Biochemist: The target is a DUF1499 domain-containing protein from Collinsella, possibly just one domain of it. Its sequence is: MGFADQQLQLQVPYSPDDTFNALKAAMEKLPKVKVDSASPTTRTVAAEIGMSLWSWGENISISVVPVEGGSGVTVKSSSKVRANVLNGGKNAKNIAKIVDALSKELERYPQVSQTIETLADSG

The starting binder is a 66-residue minibinder: QRSIFLLLRLSDGGWQLARFKSKGDFELLAKSDEKEDSPNPRIILSDDGKTVRLEFANSTYEVKLN

Here is the predicted structure of the unmutated complex.
């Protein structure tokens, strides 16, 4: 018996718009992921994740919101994904692939300042 | 160097907090079997980068990053 509600949340040190653009590009480049819609106005992505990554027919909804120090990325899933073990296991590896693809796309963008106006101090 | 942090939460399960490492690895920072019923948890990195605070509606957890 699985549950319909589960939440995976990321915090990334990038602006919401840059994070959304990186997320869309990452999802479009991942094998077995089909982007169904992407809205820059709401910063949301709807996608389908193929069976070879985890269960077939899984739909995910991803949203990006501003948070202190960057952006929050919330992933909601329509399946009972058992991703509560973040080391080892198939679901942890699949999450890692998505986050790695996002991280690589984010390299194109500047990280936002972490509440700092003291650039000279950090060199 | 600021990291990507990940919080996994189940509505009737516990939670896990991790730091994404390069090459797709996660470093597990903390976990709990206690259910947290907060709509908007916050992950806050300290100014010195040595601690992460995880804020739920009625609970706060602090994790040292060694």
């Amino acid at each position: 018996m699985g549950f319909a509600d589960q939440q995976l949340q990321l915090q990334v040190p990038y602006s919401p718009d840059d994070t959304f653009n990186a997320l869309k590009a990452a999802m479009e480049k991942l094998p077995k992921v089909k982007v169904d819609s992407a809205s820059p106005t709401t910063r949301t992505v709807a996608a389908e994740i193929g069976m070879s990554l985890w269960s077939w027919g899984e739909n995910i909804s991803i949203s990006v919101v501003p948070v202190e120090g960057g952006s929050g990325v919330t992933v909601k899933s329509s399946s009972k994904v058992r991703a509560n073990v973040l080391n080892g296991g198939k679901n942890a590896k699949n999450i890692a692939k998505i986050v790695d693809a996002l991280s690589k796309e984010l390299e194109r963008y500047p990280q936002v300042s972490q509440t700092i106006e003291t650039l000279a101090d950090s060199g | 160097q600021r990291s990507i942090f990940l919080l996994l939460r189940l509505s009737d399960g516990g939670w896990q907090l991790a730091r994404f490492k390069s090459k797709g690895d996660f470093e597990l920072l903390a976990k709990s079997d206690e259910k947290e019923d907060s709509p908007n948890p916050r992950i806050i990195l300290s100014d010195d980068g040595k601690t992460v605070r995880l804020e739920f509606a009625n609970s706060t957890y602090e994790v040292k990053l060694n």

Where does it sit?

Structural biologist: Along a strand near the target's N-terminus and against neighbouring helices and loops. Every structure and binding outcome here is computed, not measured. Each variant mutates the incumbent, the best binder so far.

Biochemist: Could Gln16Tyr weaken the interaction?

Structural biologist: Yes, the predicted loss is large. Gln16, on the binder's second strand, rests against target Leu86 and hydrogen-bonds to its backbone. Tyrosine yields no reliable pose, perhaps because its ring is too bulky.

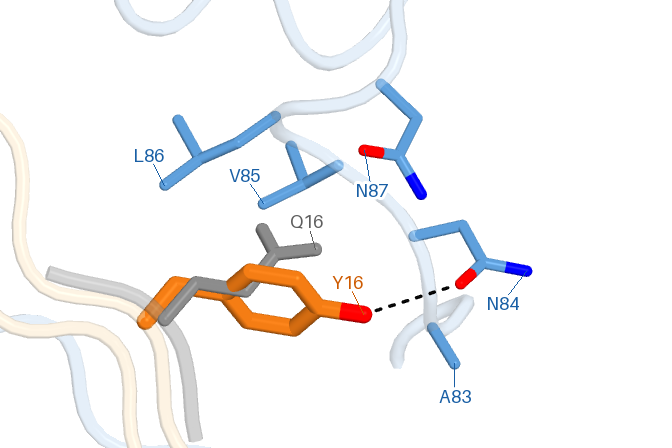
Gln16Tyr near target Asn84 and Leu86, with the old side chain gray, the new one orange and target residues blue. Here and below, any dashes link polar atoms that lie close in one sampled model; only those that persist from model to model count as bonds in the text.

Biochemist: Assume Gln16Glu instead. Is binding predicted to drop?

Structural biologist: No, it stays about level. Glutamate has glutamine's shape and keeps the same contacts with target Leu86. The starting design remains the incumbent.

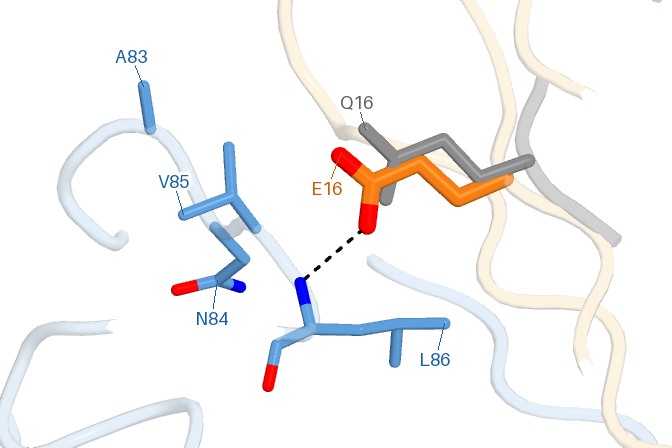
Gln16Glu near target Asn84, Val85 and Leu86.

Biochemist: Does Ser3Thr bind more tightly than the incumbent?

Structural biologist: No, less tightly in the prediction. Either loop residue only grazes target Gln11 and Pro13. Binder Ser11 gains contact with target Asp5, but binder Arg2 leaves target Pro13 and Val112 for Glu107, so the cost may be indirect.

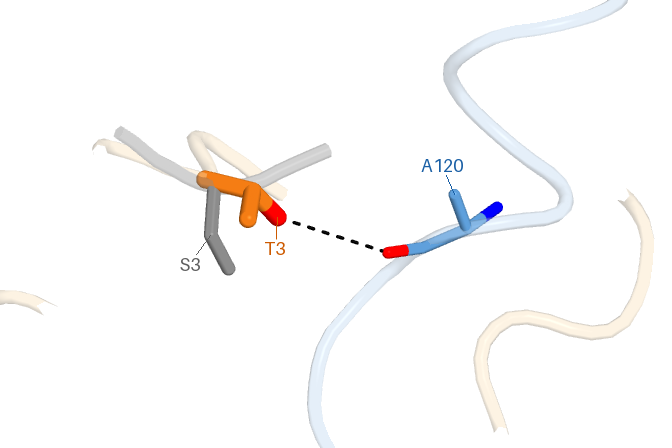
Ser3Thr with target Ala120.

Biochemist: Is Ile4Ala stronger or weaker?

Structural biologist: Much weaker, as modelled, with no dependable pose. Isoleucine reaches from the binder's opening loop to target Val12 and Ser103. Alanine is probably too short to fill that space.

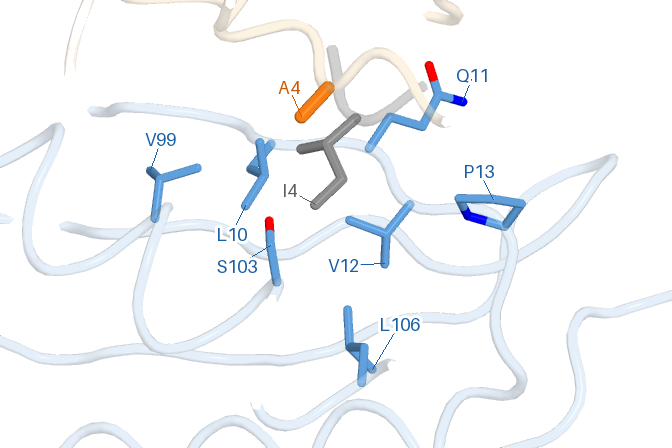
Ile4Ala near target Val12, Ser103 and Leu106.

Biochemist: Does Ile43Gln lose affinity?

Structural biologist: Yes, a loss is predicted. Ile43, on the binder's fourth strand, lies against target Gln11 and hydrogen-bonds to it through its backbone. Glutamine leaves the pose uncertain; a flexible polar chain may support that contact less well.

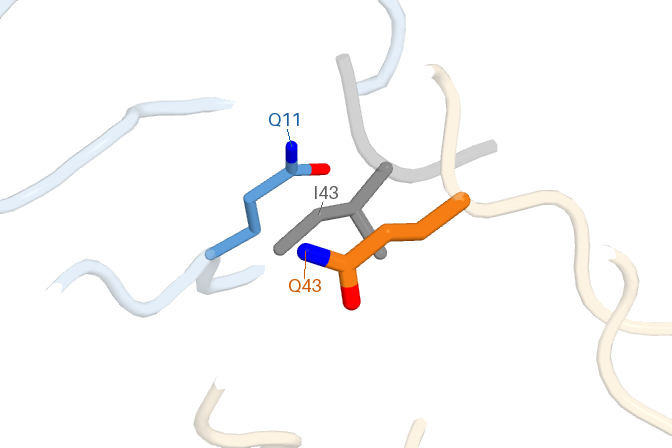
Ile43Gln beside target Gln11.

Biochemist: Could Leu7Val weaken the interaction?

Structural biologist: Yes, it likely does. Leu7, on the binder's first strand, pairs backbone to backbone with target Gln9. Valine normally suits strands, yet gives no trustworthy pose, and the contacts don't say why.

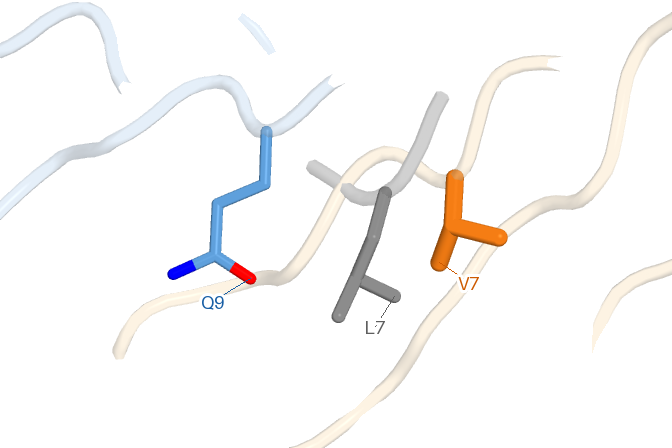
Leu7Val beside target Gln9.

Biochemist: With Phe20Tyr + Ala30Arg, is binding predicted to drop?

Structural biologist: No, it rises, making this the incumbent. The second-strand ring still covers target Val99, Asp100 and Ser103, and its new hydroxyl hydrogen-bonds to Asp100, as does binder Gly24's backbone. Binder Gln16 and Ile43 lose their original hydrogen bonds. Position 30 makes no lasting target contact either way, so tyrosine is the likelier cause, though neither mutation is tested alone.

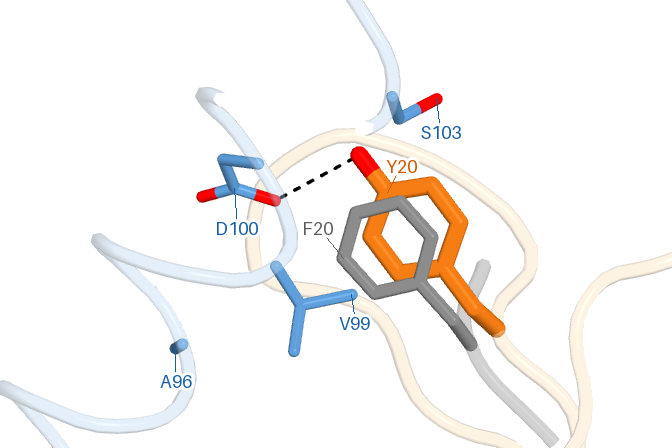
Phe20Tyr near target Val99, Asp100 and Ser103.

Biochemist: Does Arg2His + Gln16Val bind more tightly?

Structural biologist: No, it's predicted to bind far less tightly, and the pose shifts. Arg2 lies against target Pro13 and Gln114 and hydrogen-bonds with Gly69, Gln111 and Val112; the shorter histidine only brushes Gln111. Valine gives up glutamine's packing on target Leu86 and its hydrogen bond, by now to Asn84. Either mutation could be responsible.

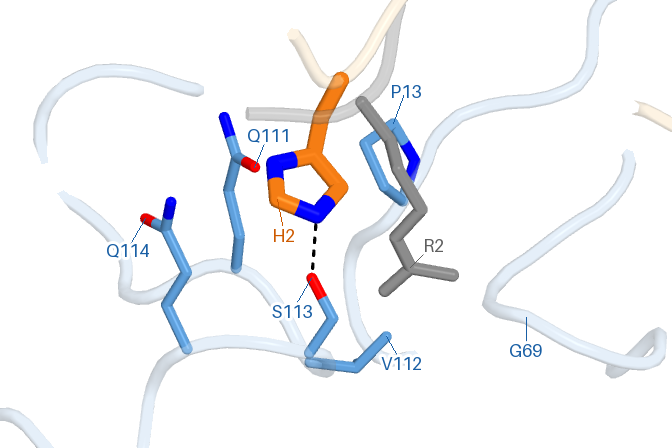
Arg2His near target Pro13, Gly69, Val112 and Gln114.

Biochemist: Stronger or weaker for Ser11Pro?

Structural biologist: Stronger by prediction, so it becomes the incumbent. Serine hardly reaches target Arg82, whereas proline settles against target Gln6. Binder Asp12 gains a salt bridge to Arg82, and binder Arg9 a hydrogen bond to target Gln7. Proline may stiffen this loop in a useful shape.

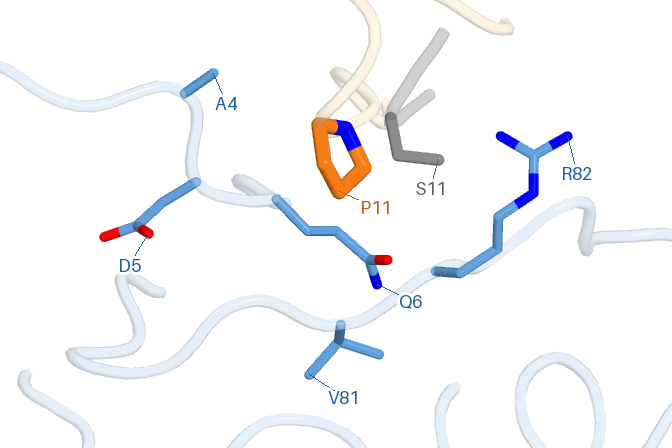
Ser11Pro near target Asp5, Gln6 and Arg82.

Biochemist: Does Phe26Ile lose affinity?

Structural biologist: Yes, computed affinity falls. Phenylalanine, on the binder's third strand, spans Ala96 and Val99 of a target helix, while isoleucine reaches only Ala96. That nonpolar patch seems to need the broader ring.

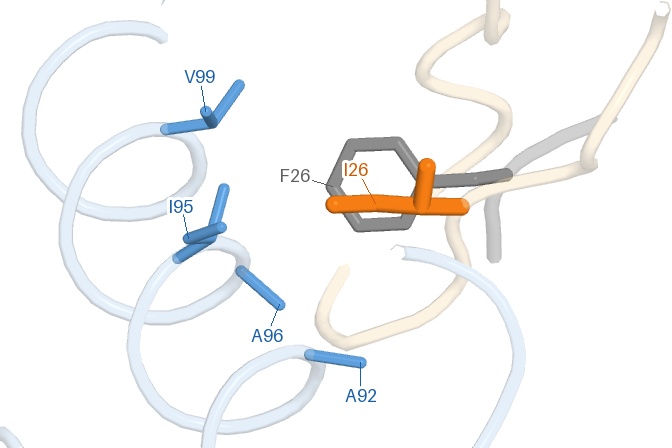
Phe26Ile near target Ala96 and Val99.

Biochemist: Could Pro11Leu weaken the interaction?

Structural biologist: Yes, it likely does. Leucine loses proline's contact with target Gln6 and merely skims Asp5, while binder Arg2 rearranges. Since serine also trails proline, backbone restraint probably matters more than hydrophobicity.

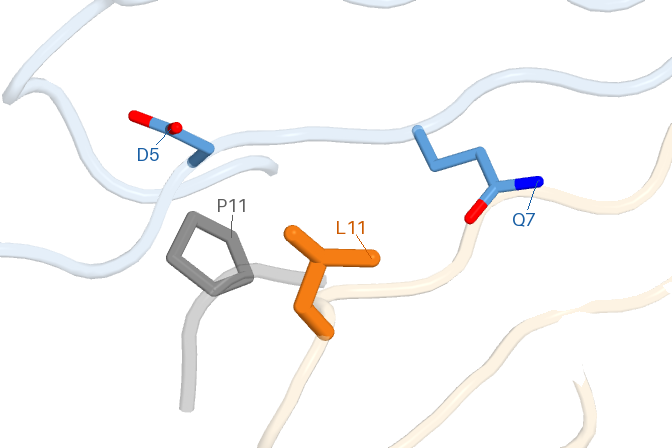
Pro11Leu near target Asp5 and Gln7, with the old binder laid onto the new pose.

Biochemist: Assume Leu8Lys. Is binding predicted to drop?

Structural biologist: Yes. The first-strand leucine nestles against target Gln6, Val85 and Ile95, whereas lysine scarcely meets target Gln7 and Leu8. A charge presumably fits poorly in this largely nonpolar spot.

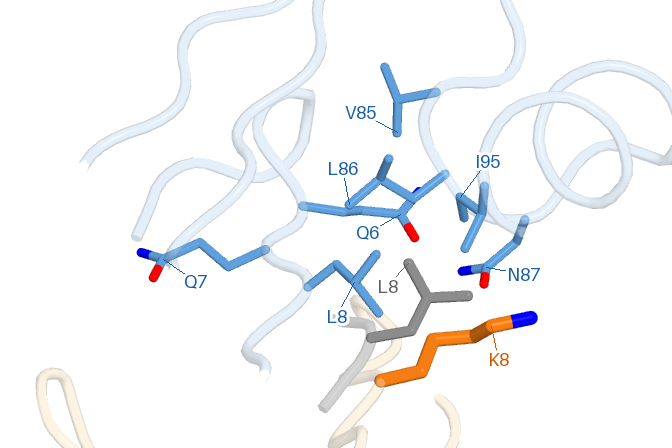
Leu8Lys near target Gln6, Val85 and Ile95.

Biochemist: Does Leu6Ala bind more tightly?

Structural biologist: Yes, in the prediction, and it takes over as incumbent. Alanine only lightly touches target Leu8 and Leu10, where leucine sits firmly. But binder Leu10 now meets target Gln6, binder Phe26 meets target Leu86, and binder Asp37 hydrogen-bonds to target Gly2's backbone. Less bulk on this strand may let the surrounding surfaces fit closer.

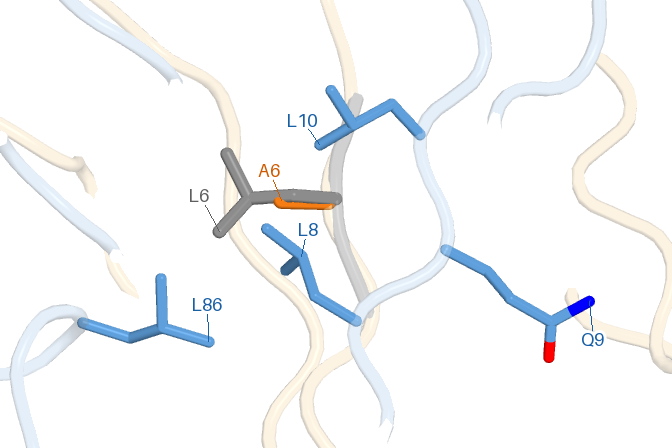
Leu6Ala near target Leu8, Leu10 and Leu86.

Biochemist: Stronger or weaker for Leu10Phe + Gln16Glu?

Structural biologist: Weaker, as computed. Phenylalanine loses the first-strand leucine's contacts with target Gln6 and Arg82. Glutamate drops the hydrogen bond to target Asn84 and just grazes Asn87. It is neutral in the starting design, but its partner differs there, so the blame can't be assigned.

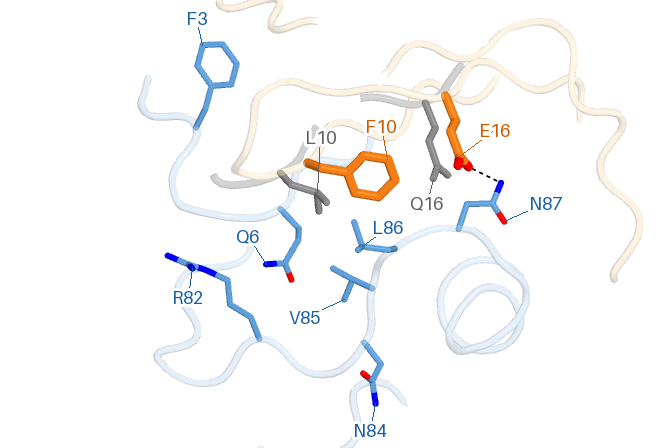
Leu10Phe + Gln16Glu near target Gln6, Arg82, Asn84 and Asn87.

Biochemist: Does Phe26Ile + Ser38Asp lose affinity?

Structural biologist: Yes, the predicted loss is large. Phe26 now covers target Val85, Leu86, Ala96 and Val99, and isoleucine holds none of them. Loop position 38 has no stable target contact before or after. Losing the ring fits the earlier result, though aspartate may contribute.

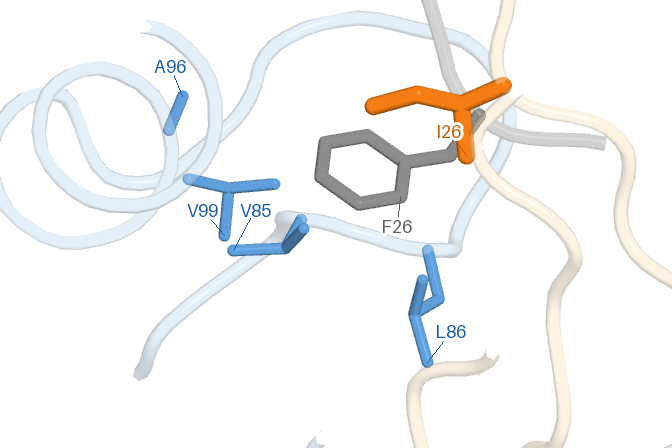
Phe26Ile near target Val85, Leu86, Ala96 and Val99.

Biochemist: Could Leu7Ile weaken the interaction?

Structural biologist: Yes, it likely does. The backbone pairing with target Gln9 survives, but binder Arg2 trades its hydrogen bonds with target Gly69, Gln111 and Val112 for Tyr14 and Ser103. Isoleucine and valine both branch next to the backbone, which may be unwelcome here.

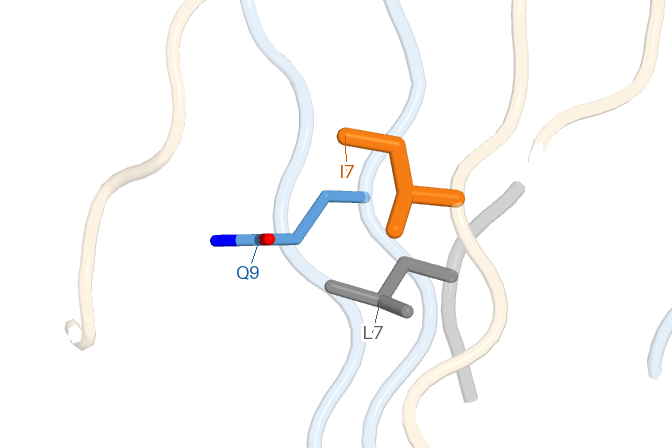
Leu7Ile beside target Gln9.

Biochemist: With Gln16Met, is binding predicted to drop?

Structural biologist: Yes. Methionine leans on target Leu86 but gives up the hydrogen bond to Asn84, and binder Arg9 and Leu10 lose contacts too. This position seems to prefer a slim chain with a polar tip.

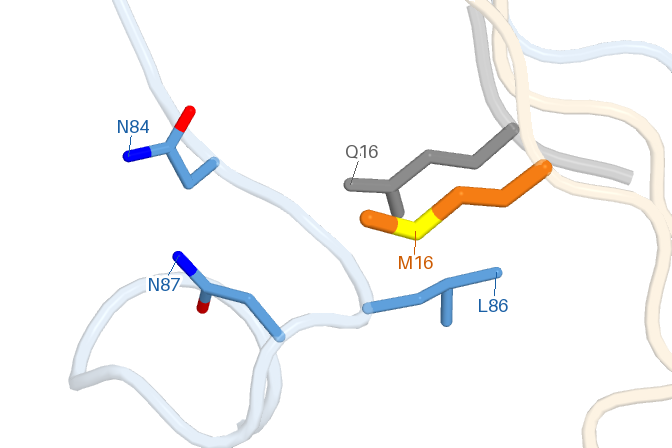
Gln16Met near target Asn84, Leu86 and Asn87.

Biochemist: Which design comes out best overall?

Structural biologist: The one carrying Leu6Ala + Ser11Pro + Phe20Tyr + Ala30Arg. Its modelled interface is confident, and it is predicted to bind far better than the start: QRSIFALLRLPDGGWQLARYKSKGDFELLRKSDEKEDSPNPRIILSDDGKTVRLEFANSTYEVKLN

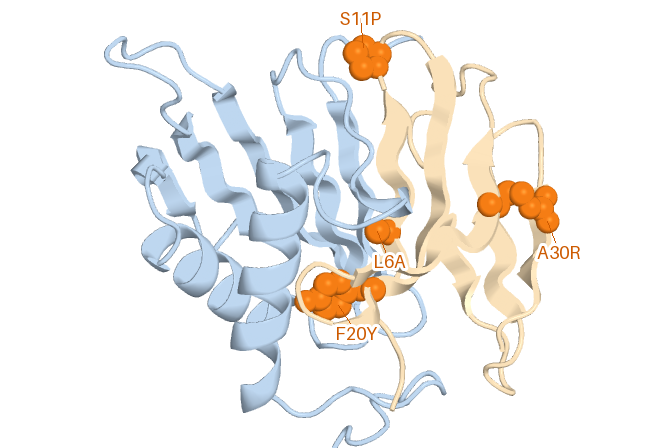
The final complex, with the target pale blue, the binder pale orange and side chains that differ from the start as orange spheres.

Biochemist: So what does this target want from a binder?

Structural biologist: The predictions favor a strand whose backbone, at binder positions 5, 7 and 9, pairs with target Gln11, Gln9 and Gln7. Along it they favor small alanine at 6 and leucine at 7, 8 and probably 10, followed by proline at 11 and Asp12 facing target Arg82.

Against the target's helices, they favor nonpolar bulk from binder Ile4, an aromatic ring at 26, and probably tyrosine at 20 to reach target Asp100. Around the edges, they favor keeping binder Arg2, Ser3 and Ile43, with glutamine at 16 to hydrogen-bond to target Asn84.

They disfavor shrinking binder positions 4 or 26, branching next to the backbone at 7, a positive charge at 8, replacing the proline at 11, and bulky or nonpolar side chains at 16.